Target, an ABM domain-containing protein from Mariluticola halotolerans (the sequence may be one domain of it): MMSNLRAAVATLFFALPSTGFAQDGTILVIASHPVIDYEQWRTVYDGFADEQRAGGVLEEEVLRDIENPNMVYVLHRFTDVAAANAYFASPVLQAGMKDAGVAGPPTIAIVRSAD
Starting binder, a helical minibinder of 72 residues: MQEIIDYLEEMKNETLENIDSLSDSEFMQIKMDMWWPLKEYADKNGFSEEEYEELMEILSSLLEELIEAKNQ

Predicted structure:
């Protein structure tokens, strides 16, 4: 009885490859900048989770440079460039990041999947 | 405060002059390039939370003008 449950779960996982197809037409905004203290910055960043969802952010990820762990790369996926422009013009976002400890000017790239 | 607002207005006007030649990435970068000097100015002058929010509302208004122009 227990073995049948394990087999069913494994089968469902294998049958649902969802990556790649969901990304057609979407864009990814890559922002990079240094921070004074990652834990402080991350705490403020995490406080915007509801704002991100309401603002149209489809996916997000925070990455840290392996050579300088206070250099962050923040990934945000949007339906299109217009959605990204509206989100990053938000005064609530700009005001809320005041005390996050961004330590240098952000650099932006807008990209899409090569596939 | 007026000196940073004047600076941001100049950046907006220069961006408007070239707006048809900007890629989407270049346009998004300009928004960050407007925000960073404003943040540095506010930090250097010890702005209160209310003063910083006022600057962010002004920045947001300038960015909305740019977005409207970019979409035309």
């Amino acid at each position: 009885m227990m073995s049948n449950l394990r087999a069913a779960v494994a089968t469902l996982f294998f049958a649902l490859p969802s990556t790649g197809f969901a990304q057609d037409g979407t864009i990814l905004v890559i922002a990079s900048h240094p921070v004074i203290d990652y834990e402080q910055w991350r705490t403020v960043y995490d406080g915007f989770a509801d704002e991100q969802r309401a603002g149209g952010v489809l996916e997000e990820e925070v990455l840290r440079d392996i050579e300088n762990p206070n250099m962050v790369y923040v990934l945000h996926r949007f339906t299109d460039v217009a959605a990204a422009n509206a989100y990053f013009a938000s005064p609530v976002l700009q005001a809320g990041m005041k005390d996050a400890g961004v330590a240098g000017p952000p650099t932006i790239a807008i990209v899409r999947s090569a596939d | 405060m007026q000196e940073i607002i004047d600076y941001l207005e100049e950046m907006k006007n220069e961006t408007l002059e070239n707006i048809d030649s900007l890629s989407d990435s270049e346009f998004m970068q300009i928004k960050m390039d407007m925000w960073w000097p404003l943040k540095e100015y506010a930090d250097k002058n010890g702005f209160s939370e209310e003063e910083y929010e006022e600057l962010m509302e002004i920045l947001s208004s300038l960015l909305e003008e740019l977005i409207e122009a970019k979409n035309q």

The site on the target combined three surfaces. One was helical, running from Val81 through Asn85, Phe88 and Ala89 to Gln94, Ala95 and Lys98, with Pro91 in a break along the way. The second was a strand edge, Thr107 to Ile110, with Val29 beside it. The third was the loop from Val102 to Pro106. Most of this surface is greasy, but it is dotted with exposed backbone groups, and Lys98 puts a positive charge at one side.

The starting binder met the site with its second and third helices. On helix 2, Met28 and Met32 lay against the strand and Phe88, while Trp35 and Trp36 covered the 102 to 106 loop. On helix 3, Tyr52, Met56, Leu59, Ser60, Leu63 and Ile67 followed the target's helical surface. Every structure, contact and change in binding described here was computed by a structure prediction model scoring its own interfaces; none was measured.

The first variant carried two helix 3 mutations, Tyr52 to Val and Glu53 to Asp. Tyr52 had rested on the target's Ala95 and Lys98, and Glu53 had only grazed Ala95. Predicted affinity was essentially unchanged, and the starting binder remained the working design. Val52 kept Lys98 but let go of Ala95, Asp53 still grazed Ala95, and the binder's Glu49 formed a salt bridge with Lys98. That new charge pairing may have made up for the smaller side chain at 52.

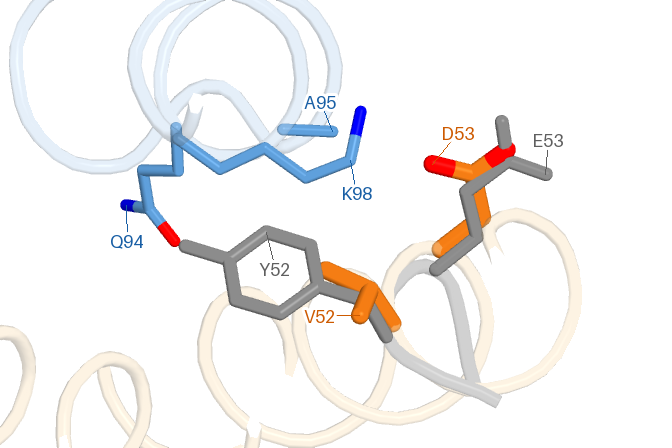
Tyr52 to Val and Glu53 to Asp, with the old side chains in gray, the new ones in orange and the target's Gln94, Ala95 and Lys98 in blue. Throughout, dashed lines are the polar contacts of just the one model drawn; the text goes by what most predictions agree on, which may be fewer bonds.

The next variant combined Trp36 to Met on helix 2 with Tyr52 to Phe on helix 3. Trp36 had covered the target's Val102, Ala103, Gly104 and Pro105, and Tyr52 had sat on Ala95 and Lys98. This pair ranked far lower, and the working design was kept. The model found no reliable docked arrangement, so no new contacts can be read. Methionine offers much less surface than tryptophan to a loop of small residues and proline, which is a plausible cause, but the pair alone cannot assign the loss.

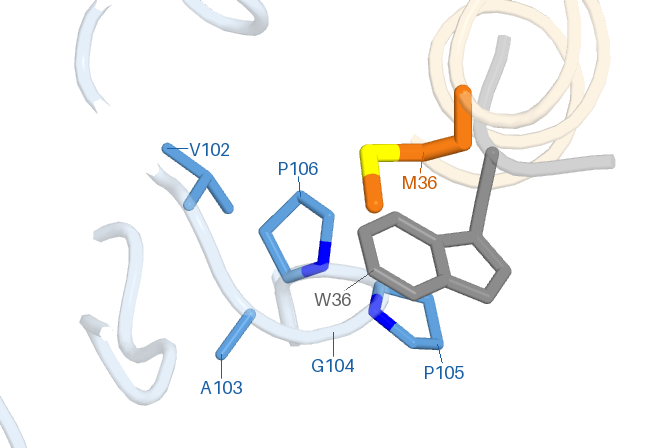
Trp36 to Met, shown with the target's Val102, Ala103, Gly104, Pro105 and Pro106.

Tyr52 to Phe then appeared with a different partner, Phe27 to Met. Phe27, on helix 2, had packed against the target's Asn85. In silico this variant performed about as well as the working design, which stayed in place. Met27 had no lasting contact with the target, while Phe52 held both Ala95 and Lys98. Lys31 lost its hydrogen bond to the backbone of Asn85 and Ile67 its contact there, but the binder's Asp43 gained a salt bridge with Lys98. Tyrosine's hydroxyl therefore seemed dispensable here, which shifts suspicion for the previous failure toward position 36.

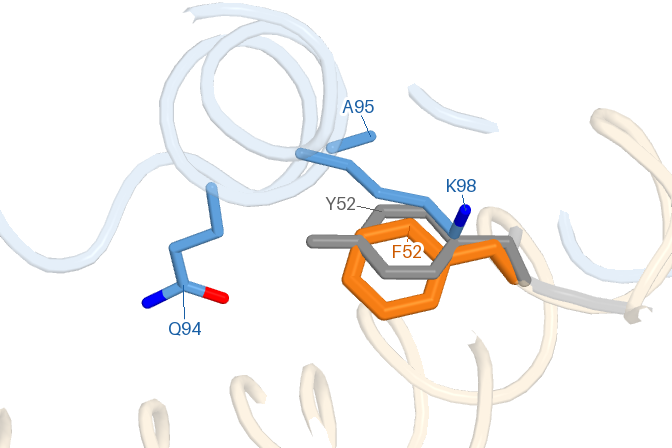
Tyr52 to Phe, with the old binder laid onto the new pose and the target's Gln94, Ala95 and Lys98 drawn.

Two neighbors near the end of helix 2 were changed next, Leu38 to Lys and Lys39 to Ile. Leu38 had no steady contact with the target, and Lys39 only brushed Lys98 and Val102. The variant was predicted to weaken binding severely, and the working design did not change. Again no trustworthy pose emerged. The swap exchanged a greasy residue for a charged one and a charged residue for a greasy one, which may have disturbed the binder itself as much as its interface, but the two effects cannot be separated.

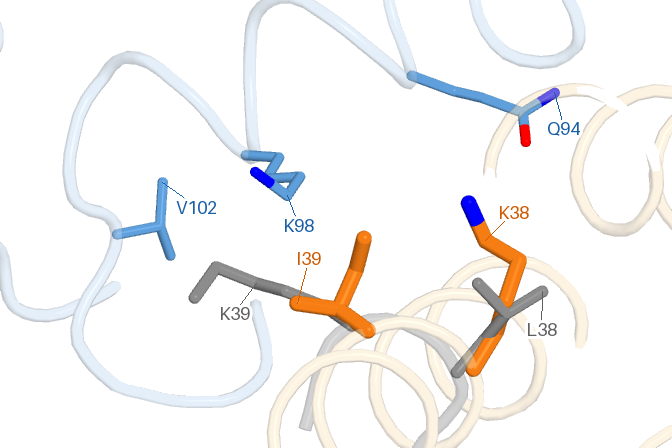
Leu38 to Lys and Lys39 to Ile, with the target's Gln94, Lys98 and Val102.

On helix 3, Glu53 to Arg was paired with Ser60 to Lys. Glu53 had grazed Ala95; Ser60 had hydrogen-bonded through its side chain to the backbone of the target's Ala89 and rested on Pro91. Predicted affinity was lower, so the working design stood. Arg53 made no steady contact, and Lys60 kept Pro91 but not the hydrogen bond. Met56 also lost Ala95, and Ile67 lost Asn85. Both mutations added positive charge to a surface that already holds Lys98, a likely handicap, though neither was tested alone.

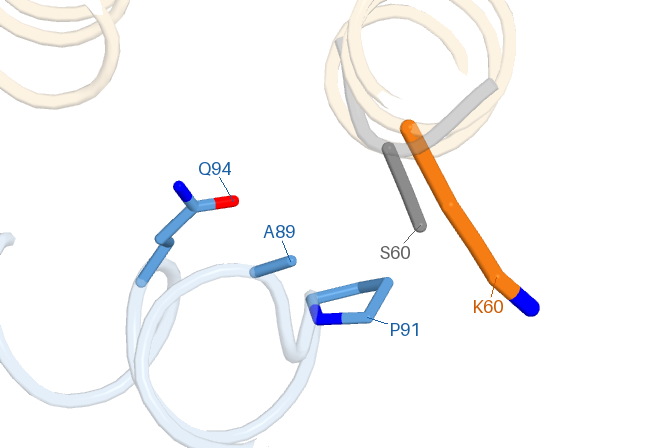
Ser60 to Lys, with the target's Ala89, Pro91 and Gln94.

Another variant joined Met28 to Leu on helix 2 with Met56 to Arg on helix 3. Met28 had filled a greasy patch made by the target's Ala84, Asn85, Phe88, Ile108 and Ile110, and Met56 had packed on Gln94 and Ala95. It underperformed the working design, which was retained. Leu28 gave up Ala84 but reached Val29, and Arg56 kept its old neighbors and added Pro91, while Ser60 lost its hydrogen bond to Ala89. Since contacts were largely preserved, the cost may lie in holding a charge where a neutral side chain had been.

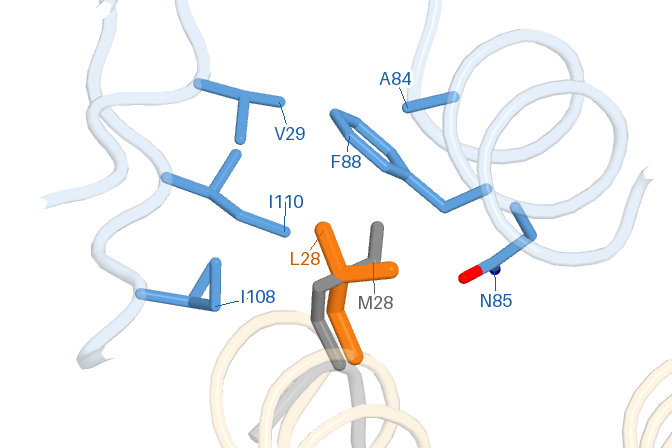
Met28 to Leu, with the target's Val29, Ala84, Asn85, Phe88, Ile108 and Ile110.

Lys39 to Gln and Ala42 to Ser, both on helix 2, came next. Lys39 had brushed Lys98 and Val102, and Ala42 had no steady contact. The variant ranked level with the working design and did not replace it. Gln39 packed on Lys98, and Ser42 still touched nothing consistently. Asp43 gained a salt bridge with Lys98, while Trp36, Tyr52 and Met56 each dropped a contact. A neutral but polar side chain thus seemed acceptable at 39, as might be expected beside a lysine.

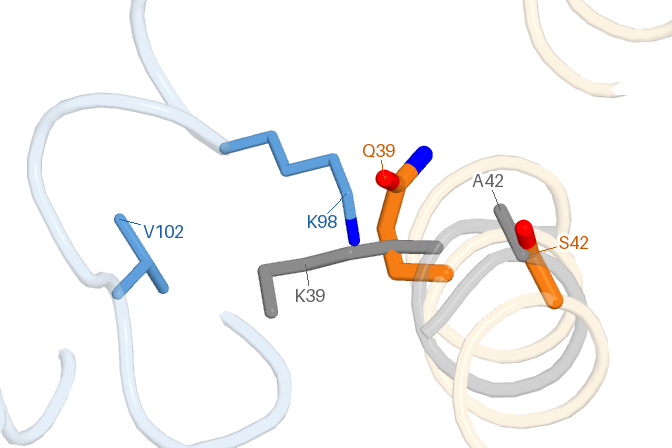
Lys39 to Gln and Ala42 to Ser, with the target's Lys98 and Val102.

Met28 to Leu was then made alone, against the same patch of Ala84, Asn85, Phe88, Ile108 and Ile110. The change in predicted affinity was negligible, and the working design still held. Leu28 touched Val29, Phe88, Ile108 and Ile110, trading some greasy neighbors for another. Both side chains are hydrophobic and of similar bulk, which fits the result. It also suggests that Arg56 was the main burden in the earlier pair.

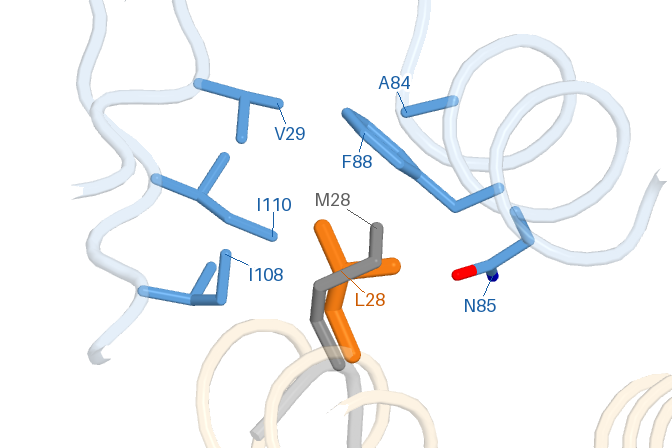
Met28 to Leu as a single mutation, with the target's Val29, Ala84, Asn85, Phe88, Ile108 and Ile110.

Gln29 to Ser was combined with Tyr52 to Ile. Gln29, on helix 2, had hydrogen-bonded through its side chain to the backbone of the target's Pro106 and Ile108; Tyr52 had its usual place on Ala95 and Lys98. Binding was predicted to be far weaker, leaving the working design as it was, and the model again gave no dependable pose. Serine is much shorter than glutamine and may not have reached the same backbone groups. Valine had been tolerated at 52, so position 29 looks the likelier culprit, without proof.

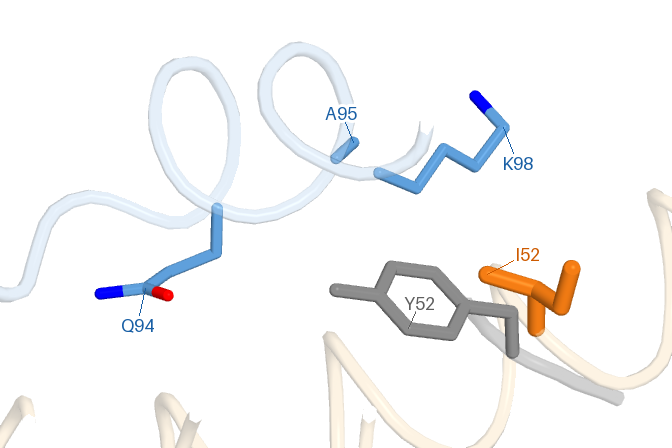
Tyr52 to Ile, with the target's Gln94, Ala95 and Lys98.

A single mutation followed near the start of helix 2, Ser25 to Thr. The serine side chain had hydrogen-bonded to the backbone of the target's Ile110. This variant far outperformed its parent in silico and became the new working design. Thr25 lost that hydrogen bond and only lightly touched Ile108, Ala109 and Ile110. Elsewhere, Met28 reached Val29, Lys39 packed on Val102, and the backbone of Phe47 hydrogen-bonded to Lys98. Threonine's extra methyl group may suit this greasy strand, but the contacts do not account for so large a gain.

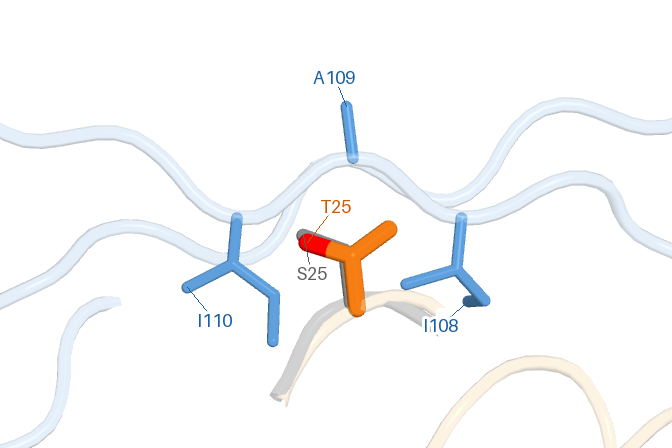
Ser25 to Thr, with the target's Ile108, Ala109 and Ile110.

On this new background, Met28 to Leu returned together with Met32 to Phe. Met28 now lay on Val29, Ala84, Phe88, Ile108 and Ile110, and Met32 on Phe88, Pro106 and Ile108. The pair ranked higher, so both mutations were carried forward. Leu28 kept everything but Ala84, and Phe32 touched the same three residues as the methionine. Leucine had been neutral on its own in the starting binder, so Phe32 probably contributed most, perhaps because an aromatic ring suits a pocket containing Phe88 and Pro106.

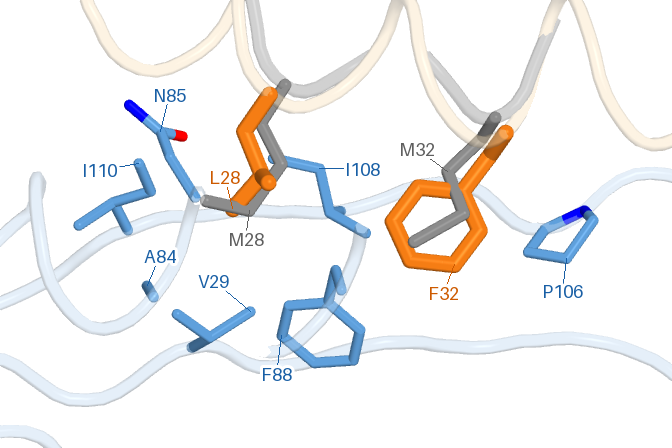
Met28 to Leu and Met32 to Phe, with the target's Val29, Ala84, Asn85, Phe88, Pro106, Ile108 and Ile110.

Lys39 to Val was next paired with Ser60 to Asp. Lys39 was grazing Val102, and Ser60 had its hydrogen bond to the Ala89 backbone and its contact with Pro91. The variant was predicted to weaken binding, and the working design was unchanged. Val39 had no steady contact. Asp60 kept Pro91 and hydrogen-bonded to Gln94, but lost the bond to Ala89. A polar side chain had given way to a greasy one at 39, and a neutral one to a charged one at 60; the pair does not show which mattered.

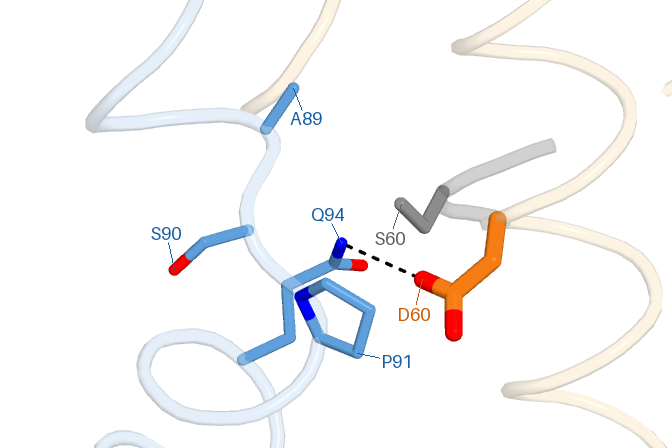
Ser60 to Asp, with the target's Ala89, Ser90, Pro91 and Gln94.

Farther along helix 3, Leu63 to Gln was joined by Glu64 to Lys. Leu63 had packed on Ala89, and Glu64 had no steady contact. Predicted affinity barely moved, and the working design remained. Gln63 kept Ala89 and hydrogen-bonded to the target's Gln94, while Lys64 merely grazed Ala89. Glutamine can pair with another glutamine in a way leucine cannot, which may have balanced the loss of greasy surface.

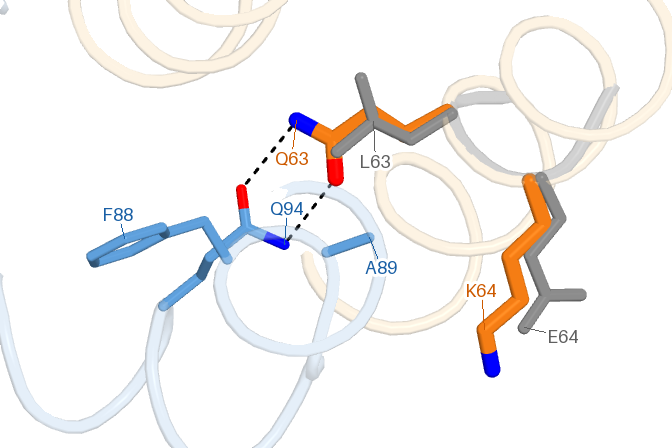
Leu63 to Gln and Glu64 to Lys, with the target's Phe88, Ala89 and Gln94.

Ile67 to Phe, tested alone, changed the far end of helix 3, where isoleucine had packed on Asn85. This variant ranked far lower and was not adopted. Phe67 only skimmed Asn85, and helix 3 loosened its hold elsewhere: Met56 lost Ala95, Leu59 lost Gln94, and Ser60 lost its hydrogen bond to Ala89. The larger ring probably did not fit the space and shifted the helix.

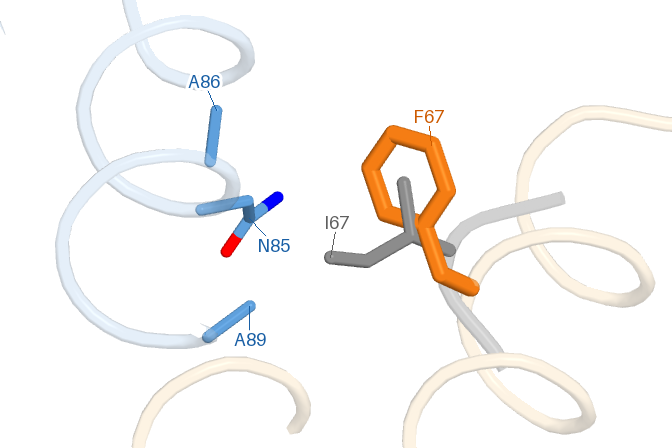
Ile67 to Phe, with the target's Asn85, Ala86 and Ala89.

Phe27 to His on helix 2 was combined with Leu59 to Thr on helix 3. Phe27 had packed on Asn85 and Leu59 on Gln94. The outcome was a much lower predicted affinity, and the working design was retained. His27 did hydrogen-bond to Asn85, but Thr59 hardly met Gln94. Both replacements are more polar than the originals, so lost greasy surface may explain the drop, though its source within the pair is unknown.

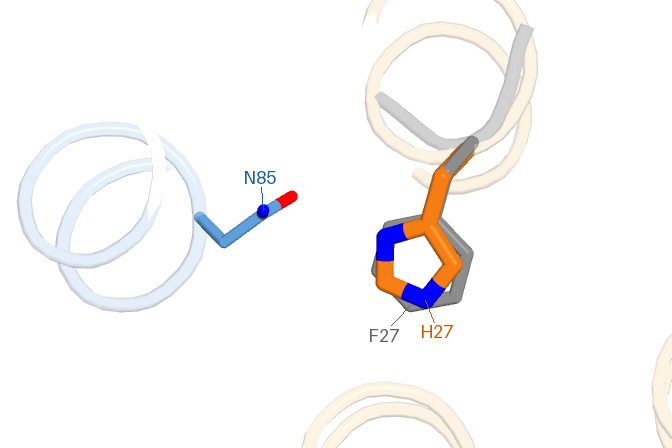
Phe27 to His, with the target's Asn85.

Lys39 to Val was then examined by itself, with the lysine still grazing Val102. It underperformed in silico, and the working design kept its lysine. Val39 packed on Lys98, and Trp35 gained contacts with Gln94, so the contacts do not explain the loss. A greasy side chain beside a charged lysine is a plausible liability. This mutation alone could account for the lower rank of the earlier pair, leaving Asp60 unjudged.

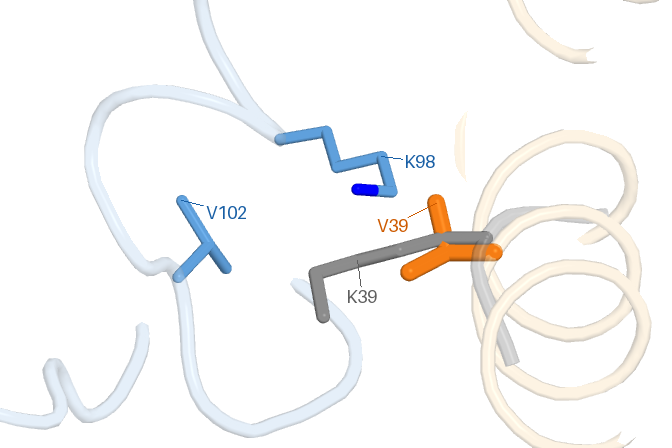
Lys39 to Val as a single mutation, with the target's Lys98 and Val102.

Phe47 to Leu, in the loop between helices 2 and 3, was tested with Met56 to Gln. Phe47 had brushed Lys98, and Met56 had packed on Gln94 and Ala95. Together they were predicted to weaken binding, and neither was kept. Leu47 had no steady contact, while Gln56 touched the same two residues as before. Glutamine's polarity may be a poorer match for Ala95, but Phe47 could equally have mattered.

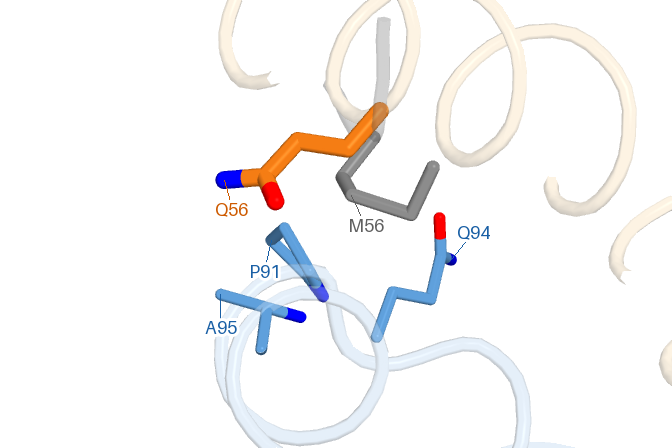
Met56 to Gln, with the target's Pro91, Gln94 and Ala95.

Another pair set Lys31 to Leu on helix 2 beside a second appearance of Leu63 to Gln. In the working design, Lys31 lay along Phe88 and Gln94, and Leu63 on Ala89. This variant ranked higher and became the working design. Leu31 packed on Asn85, and Gln63 again held Ala89 and hydrogen-bonded to Gln94. Trp35 now packed on Gln94, and the side chain of Lys39 hydrogen-bonded to the backbone of Val102. Gln63 had been neutral alongside Lys64, so Leu31 may account for much of the gain, perhaps by removing a charge from a mostly greasy interface.

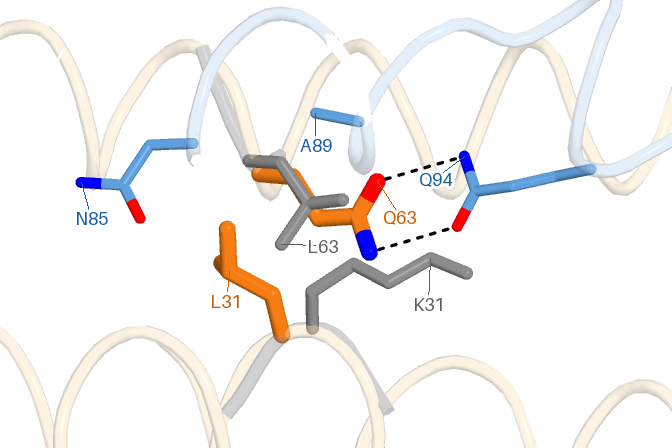
Lys31 to Leu and Leu63 to Gln, with the old binder laid onto the new pose and the target's Asn85, Ala89 and Gln94 drawn.

Finally, Leu28 to Val and Phe32 to Arg altered the center of helix 2. Leu28 had packed on Val29, Phe88, Ile108 and Ile110, and Phe32 on Phe88, Pro106 and Ile108. Binding was predicted to be far weaker, and the working design stood. Val28 lost Val29, while Arg32 met the same residues as phenylalanine had. Trp35 lost Pro106, and Lys39 lost its hydrogen bond to Val102. A charge set among greasy residues is the likeliest problem, though the smaller valine may have added to it.

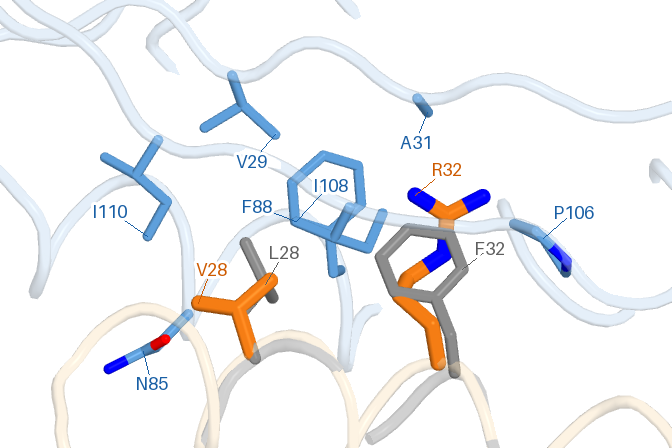
Leu28 to Val and Phe32 to Arg, with the target's Val29, Ala31, Asn85, Phe88, Pro106, Ile108 and Ile110.

The best design overall was therefore the one carrying Thr25, Leu28, Leu31, Phe32 and Gln63, which ranked far above the starting binder: MQEIIDYLEEMKNETLENIDSLSDTEFLQILFDMWWPLKEYADKNGFSEEEYEELMEILSSLQEELIEAKNQ

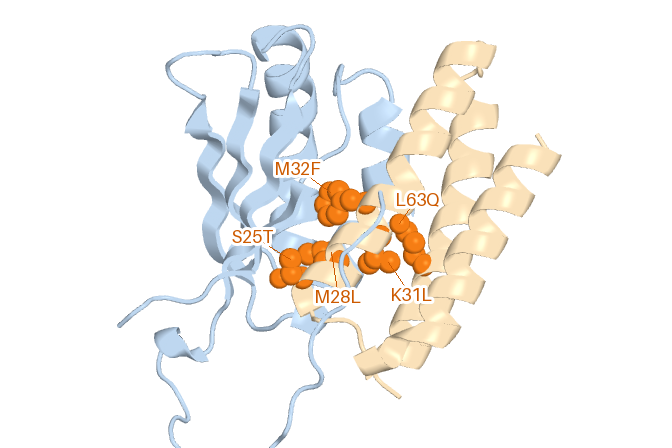
The whole final complex, with the target in pale blue, the binder in pale orange and the side chains that differ from the start as orange spheres.

Taken together, the predictions favor a greasy center on helix 2. Position 28 wants a medium-sized hydrophobic residue, with leucine and methionine nearly interchangeable, and position 32 appears to prefer phenylalanine against Phe88, Pro106 and Ile108. Arginine at 32 is best avoided, though it was seen only beside Val28. Leucine at 31 looks favorable, with the caution that it arrived with Gln63. Threonine at 25 has the clearest support, since it was tested alone, even though its contacts do not say why it helps.

Around that center, the site rewards side chains that suit particular features of the target. Trp36 covers the 102 to 106 loop, and Gln29 reaches backbone groups at Pro106 and Ile108; replacing either coincided with collapse, each time in a pair. Position 39, near Lys98 and Val102, favors a polar residue: lysine served well, glutamine was tolerated in a pair, and valine alone did harm.

On helix 3, the predictions favor keeping Ile67, because phenylalanine alone was very costly there. Met56 seems better than arginine or glutamine, and Ser60 better than lysine or aspartate, although these comparisons all came from pairs. Position 52 is more forgiving, having accepted phenylalanine and valine, and Gln63 can engage both Ala89 and Gln94. What to avoid, then, is added charge within the greasy surface, greasy residues beside Lys98 at position 39, and extra bulk at 67. A preserved contact is no guarantee either, since several lower-ranked variants still touched the same target residues.